# Designing a minibinder for MG141.1

The target is the uncharacterized protein MG141.1 from Mycoplasma genitalium.

Target sequence: MQLITRLCLLTRKHFVKRELLRLVKLDNQLEIDLNQNLKGRGYYLSVFGLKLDKKHLKAVVEKHLKVSCNDAKLTAMITALQQLAQDEKK

Starting binder: NEFLKFLGESISNFKEARRKVRGNKEAVKVISEVIKVAENMKNKGIYDVDKLMELYKKLKELVKKYPKYEDTLEDAIDLILDIIDIILQ

Modelled complex:
């Protein structure tokens, strides 16, 4: 159980890894790791990120990963979180 | 090799974590052991997963003991777990 949990970068609480969106910094760019298989340091974001407005979510992610997050990546991030939130209701 | 690049970045991150906890000898010692294991992987191809698991458990205990360093220690723990995930794939 402990090996399959990760810390949400926003809430600083532990969640089951598959319930989190994995973000990775690759070549100094933000990548959204939908399949959780990219080789790199992972940063994990729970569906609680949907409670933040776009500006705040962007700021938190850019602060932790120390890379810029453009609008396209931010939109993809929000879409992925929305899908995770739907999957959790099952 | 992507894994070797990741190990190099991981060692840098562990060194930053060690700097952030430099006021705590116990935490510095454990993170220094993590760095040594990671360097052995990168430079010598010695993949001591059992030692990484041991060090992960020590860090979890330090999180409970030293709430001041919780964020730094938990970030190091997650990095160790990602390394283990890649090795065990």
């Amino acid at each position: 159980m402990q090996l399959i949990t990760r810390l949400c970068l926003l809430t600083r609480k532990h969640f089951v890894k598959r319930e989190l969106l994995r973000l990775v910094k690759l070549d100094n760019q933000l990548e959204i790791d939908l399949n959780q298989n990219l080789k790199g340091r992972g940063y994990y974001l729970s569906v609680f990120g949907l409670k933040l407005d776009k500006k705040h979510l962007k700021a938190v992610v850019e602060k932790h990963l120390k890379v810029s997050c453009n609008d396209a990546k931010l939109t993809a991030m929000i879409t992925a979180l929305q899908q995770l939130a739907q999957d959790e209701k099952k | 090799n992507e894994f070797l690049k990741f190990l190099g970045e991981s060692i840098s991150n562990f060194k930053e974590a060690r700097r952030k906890v430099r006021g705590n000898k116990e935490a510095v010692k454990v993170i220094s052991e993590v760095i040594k294991v990671a360097e052995n992987m990168k430079n010598k191809g010695i993949y001591d997963v059992d030692k990484l698991m041991e060090l992960y458990k020590k860090l979890k205990e330090l999180v409970k003991k030293y709430p001041k360093y919780e964020d730094t220690l938990e970030d190091a723990i997650d990095l160790i777990l990602d390394i283990i995930d890649i090795i065990l794939q």

All structures and binding outcomes here are computed predictions, and none has been measured.

## Mutant 1

Q: The starting binder, the first incumbent, has no reliably modelled position on the target. What follows from the binder swaps F6->S (helix 1), M53->L (helix 3) and D85->Y (helix 4)?

A: The mutant is a poorer predicted binder and is dropped. Its placement is also uncertain, so contacts cannot explain why.

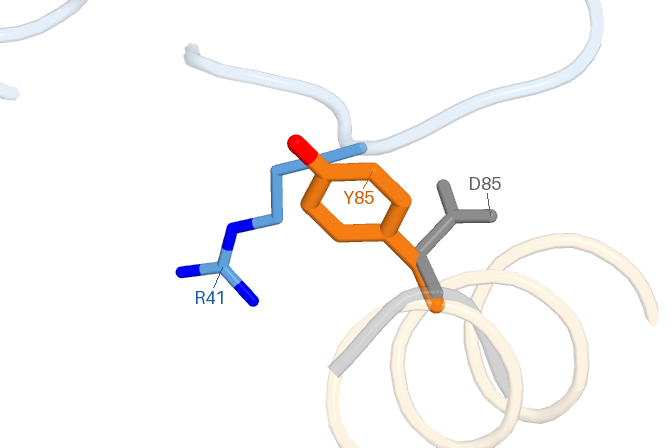
D85->Y near target R41, with the old side chain gray, the new one orange and the target's residues blue. Throughout, dashed lines are the polar contacts of just the one model drawn; a bond that most other predictions lack is treated as absent in the text.

## Mutant 2

Q: With no established contacts to go on, how do K5->R in helix 1 and D78->E and D82->S in helix 4 fare?

A: They give a poorer predicted binder, still without a dependable interface. The start remains the incumbent.

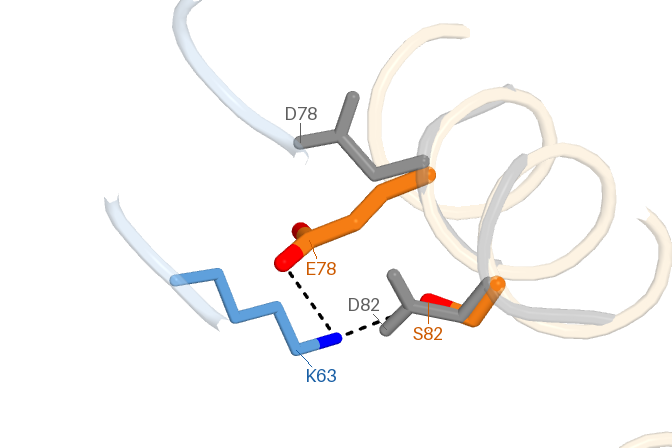
D82->S and D78->E, with target K63.

## Mutant 3

Q: What if K5->R comes with I86->D, which adds a negative charge to helix 4? Neither old residue has a defined partner.

A: Predicted binding is about unchanged and the docking stays unresolved. Neither swap is kept.

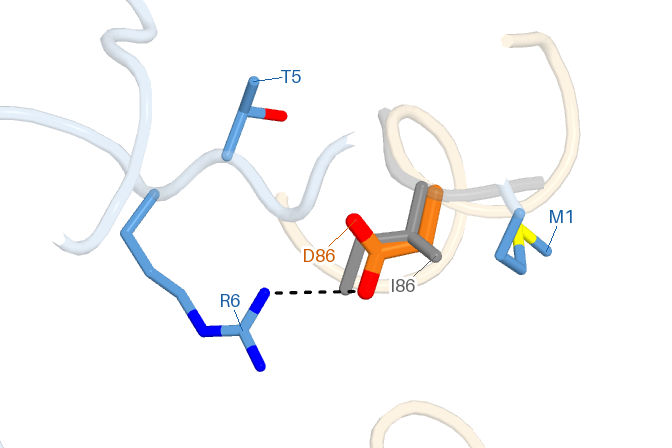
I86->D, with target M1, T5 and R6.

## Mutant 4

Q: Binder D78 and I86 have no established contacts. What does pairing D78->E with I86->D do?

A: This is a better predicted binder and becomes the incumbent. E78 rests against target R6 and L7 and hydrogen-bonds to the L7 backbone. D86 lies against target K39, with backbone hydrogen bonds to K39 and G40. Neither swap brought a gain with its earlier partners, so helix 4 may need both anchors together.

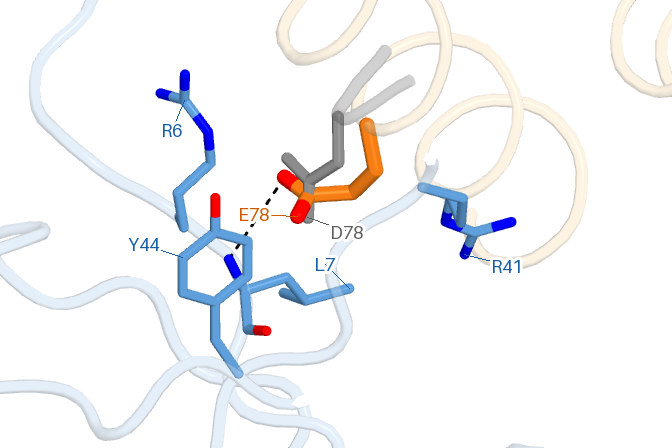
D78->E, with target R6, L7, R41 and Y44.

## Mutant 5

Q: Binder E9 and S12, in helix 1, make no consistent target contact. What is the effect of E9->Q and S12->N?

A: The result is a poorer predicted binder with no clear placement, and it is discarded. Direct contacts do not explain this, though losing negative charge could matter near a basic site.

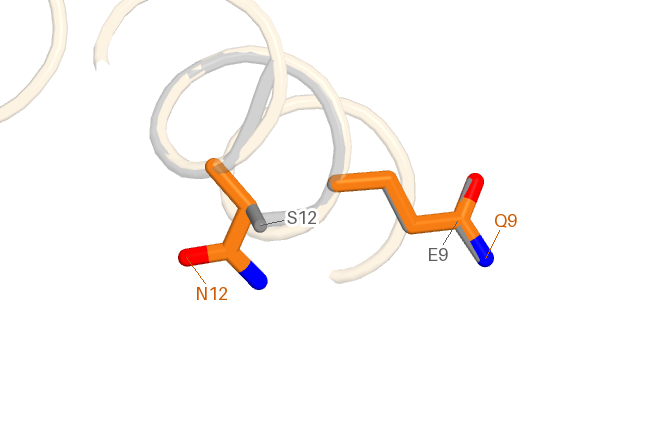
E9->Q and S12->N, with no target residue close enough to draw.

## Mutant 6

Q: Binder D86 hydrogen-bonds to target K39 and G40, while loop residue Q89 touches target N37 and bonds to its backbone. How do D86->I and Q89->N fare?

A: They make a poorer predicted binder, so the incumbent stays. The docking becomes uncertain. Isoleucine's side chain cannot hydrogen-bond and asparagine has less reach than glutamine, so either could contribute.

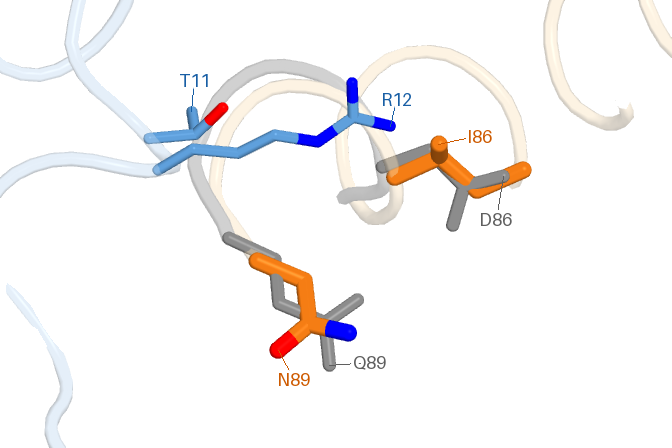
D86->I and Q89->N, with target T11 and R12.

## Mutant 7

Q: What about K36->E, E74->N and D86->I? Binder K36 in helix 2 has no lasting contact, E74 in helix 4 hydrogen-bonds to target H14, and D86 holds target K39 and G40.

A: A poorer predicted binder results and is set aside. It has no settled position, perhaps because helix 4 loses polar contacts, but the swaps' effects cannot be separated.

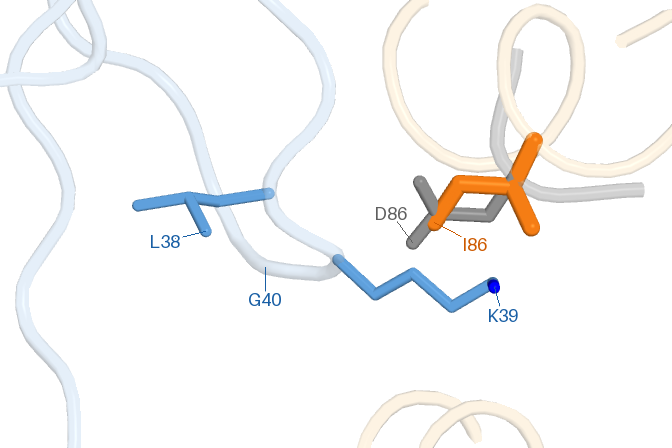
D86->I, with target L38, K39 and G40.

## Mutant 8

Q: Neither S10 in binder helix 1 nor K51 in helix 3 consistently touches the target. What do S10->A and K51->R do?

A: They yield a better predicted binder, the new incumbent. Both positions remain off the interface. Elsewhere, binder E78 and D82 gain salt bridges to target R6, E78 adds a backbone hydrogen bond to it, and binder Y56 leaves target L3. The effect seems indirect, perhaps through alanine's preference for helices, although neither swap is tested alone.

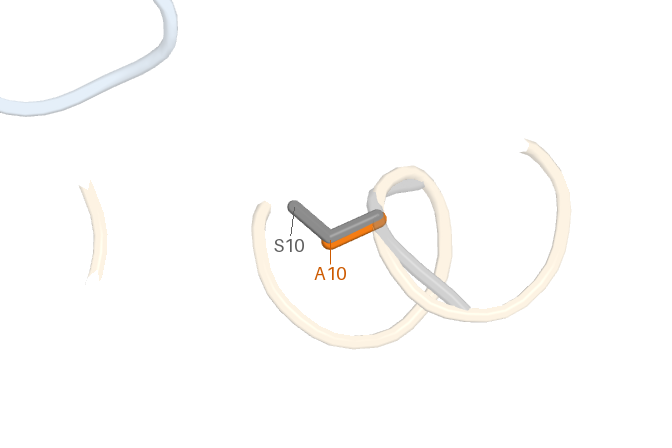
S10->A, with no target residue close enough to draw.

## Mutant 9

Q: In helix 4, E74 hydrogen-bonds to target H14 and D75 forms a salt bridge with target R12. What comes of E74->L and D75->G?

A: This much poorer predicted binder is dropped. No reliable interface remains, plausibly because neither new residue can replace those polar contacts and glycine may loosen the helix.

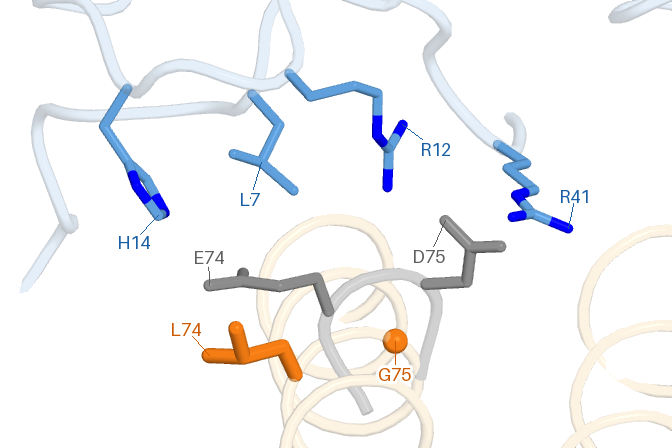
E74->L and D75->G, with target L7, R12, H14 and R41.

## Mutant 10

Q: Binder K5 and N13, in helix 1, lack regular target partners. How do K5->R and N13->D fare?

A: Predicted binding stays about level, and the incumbent is retained. R5 forms a salt bridge with target D27, D13 forms one with target R41, and binder D82 hydrogen-bonds to target Y44. However, binder E78 loses its salt bridge and backbone hydrogen bond to target R6, and D82 leaves target G40. Gains and losses may cancel.

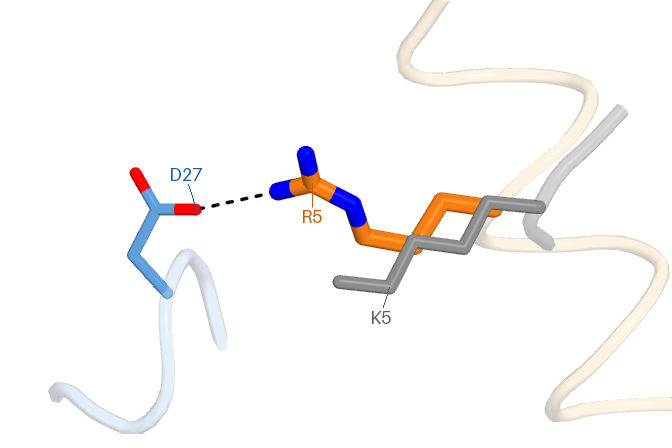
K5->R, with target D27.

## Mutant 11

Q: What happens when E74->H and D75->G replace the binder acids that engage target H14 and R12?

A: The mutant is a much poorer predicted binder, lacks a clear placement and is not kept. Leucine and histidine at 74 fare alike, which may implicate the shared D75->G, but both mutants also lose the E74 acid.

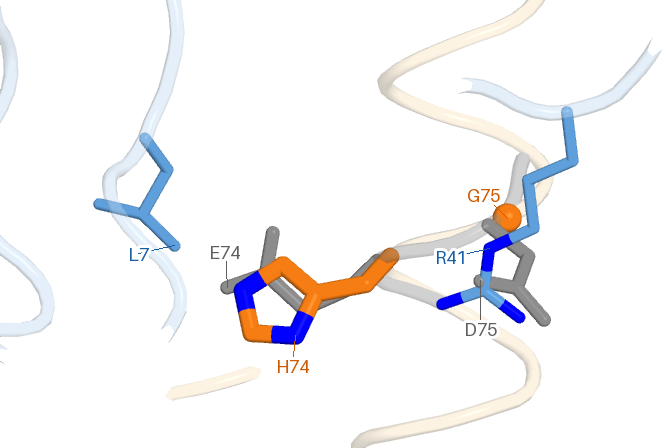
E74->H and D75->G, with target L7 and R41.

## Mutant 12

Q: Binder L52 in helix 3 has no persistent contact, while D86 bonds to target K39 and G40. What do L52->A and D86->I do?

A: They produce a poorer predicted binder, and the incumbent stands. I86 still touches target K39, but the hydrogen bonds there disappear. Binder M53, Y56 and L81 settle against target L3, while some contacts with target R6, R12 and G40 are lost. Every mutant carrying D86->I has declined, suggesting that aspartate suits this target loop, although other swaps always came along.

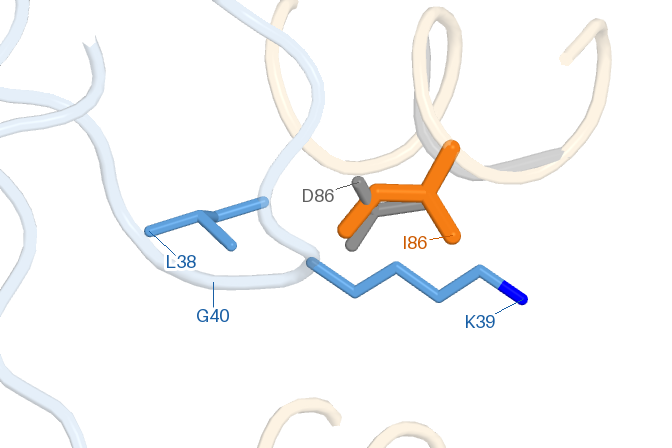
D86->I, with target L38, K39 and G40.

## Mutant 13

Q: In helix 4, D71 has a salt bridge and a backbone hydrogen bond to target R12, and D85 pairs with target R6 and K17. What follows from D71->E and D85->T?

A: A much poorer predicted binder emerges, with uncertain docking, and is discarded. Threonine cannot form salt bridges, and glutamate's extra length may misplace the charge at 71. Either could be responsible.

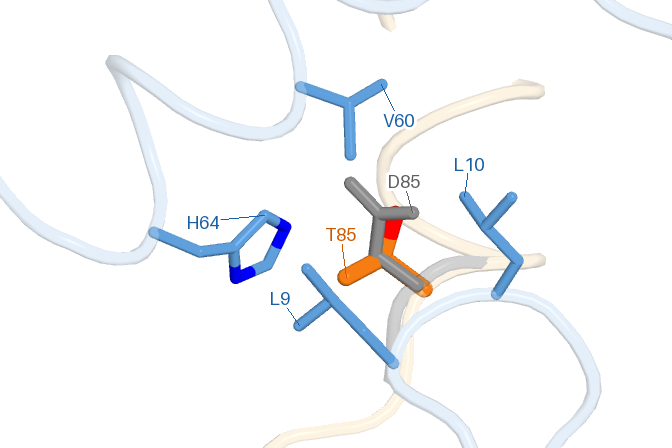
D85->T, with target L9, L10, V60 and H64.

## Mutant 14

Q: Binder D75 pairs with target R12, while E78 bridges to target R6 and bonds to the L7 backbone. How do D75->Q and E78->V fare?

A: The mutant is a much poorer predicted binder, so the incumbent stays. It has no dependable position, probably because neutral side chains cannot supply the charge these arginines attract.

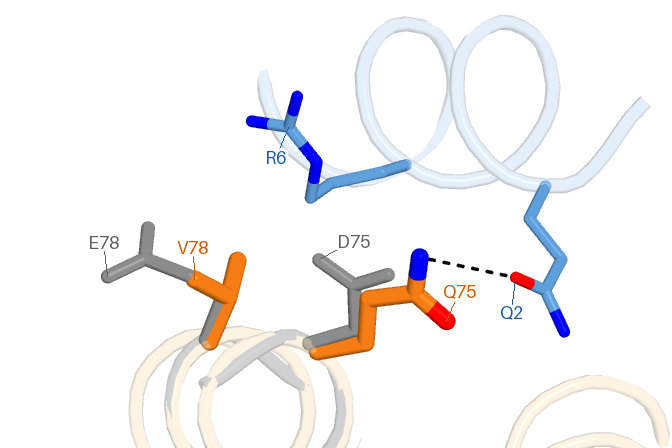
E78->V and D75->Q, with target Q2 and R6.

## Mutant 15

Q: The incumbent's E2, K5 and N13, all in helix 1, make no consistent target contact. What do E2->I, K5->R and N13->D do together?

A: They give a much better predicted binder, which becomes the incumbent. I2 lies against target K39, R5 forms a salt bridge with target D27, and D13 pairs with target R41. Binder E9 bonds to the D27 backbone despite their like charges, and binder D82 leaves target G40.

Only E2->I separates this from mutant 10, so it makes the difference in this setting. Isoleucine may suit the nonpolar stem of target K39, and this time binder E78 keeps its bonds to target R6.

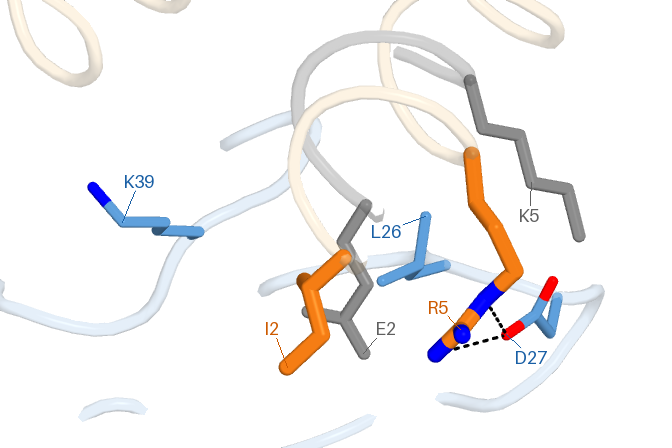
K5->R and E2->I, with target L26, D27 and K39.

## Mutant 16

Q: Binder R5 pairs with target D27, and L81 in helix 4 rests against target R6. What comes of R5->H and L81->E?

A: This is a much poorer predicted binder with no reliable placement, and it is dropped. Short, mostly neutral histidine probably forfeits the salt bridge, while E81 may sacrifice nonpolar contact and repel neighboring binder acids.

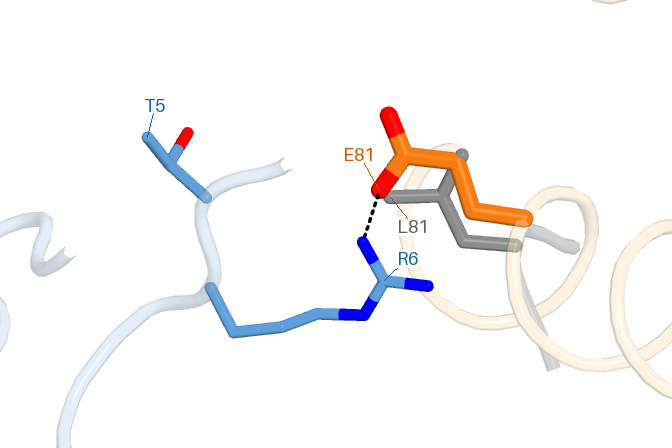
L81->E, with target T5 and R6.

## The best design

Mutant 15 is the best overall and a much better predicted binder than the start. It carries E2->I, K5->R, S10->A, N13->D, K51->R, D78->E and I86->D.

Final binder: NIFLRFLGEAISDFKEARRKVRGNKEAVKVISEVIKVAENMKNKGIYDVDRLMELYKKLKELVKKYPKYEDTLEDAIELILDIIDDILQ

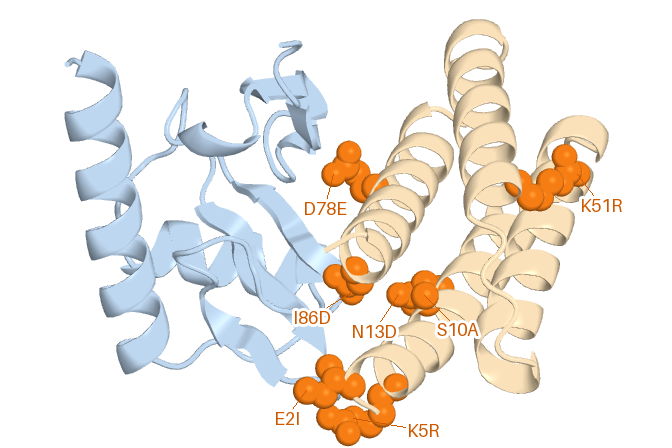
The final complex, with the target pale blue, the binder pale orange and side chains that differ from the start as orange spheres.

## What this target wants

The predictions favor an acidic face on binder helix 4. D71 and D75 pair with target R12, while E78, D82 and D85 surround target R6, with D82 also reaching target R22 and D85 target K17. Binder E78, D82 and D86 also hydrogen-bond to the target backbone at L7, G42 and G40, respectively.

Binder helix 1 adds nonpolar I2 against target K39, positive R5 opposite target D27 and acidic D13 opposite target R41. Further nonpolar contact comes from binder F6 and L79 on target R41, and binder L81 on target R6.

The predictions disfavor neutralizing the helix 4 acids, placing glycine at 75, or combining histidine at 5 with an acid at 81. These swaps came in groups, so the overall pattern is firmer than the verdict on any single position.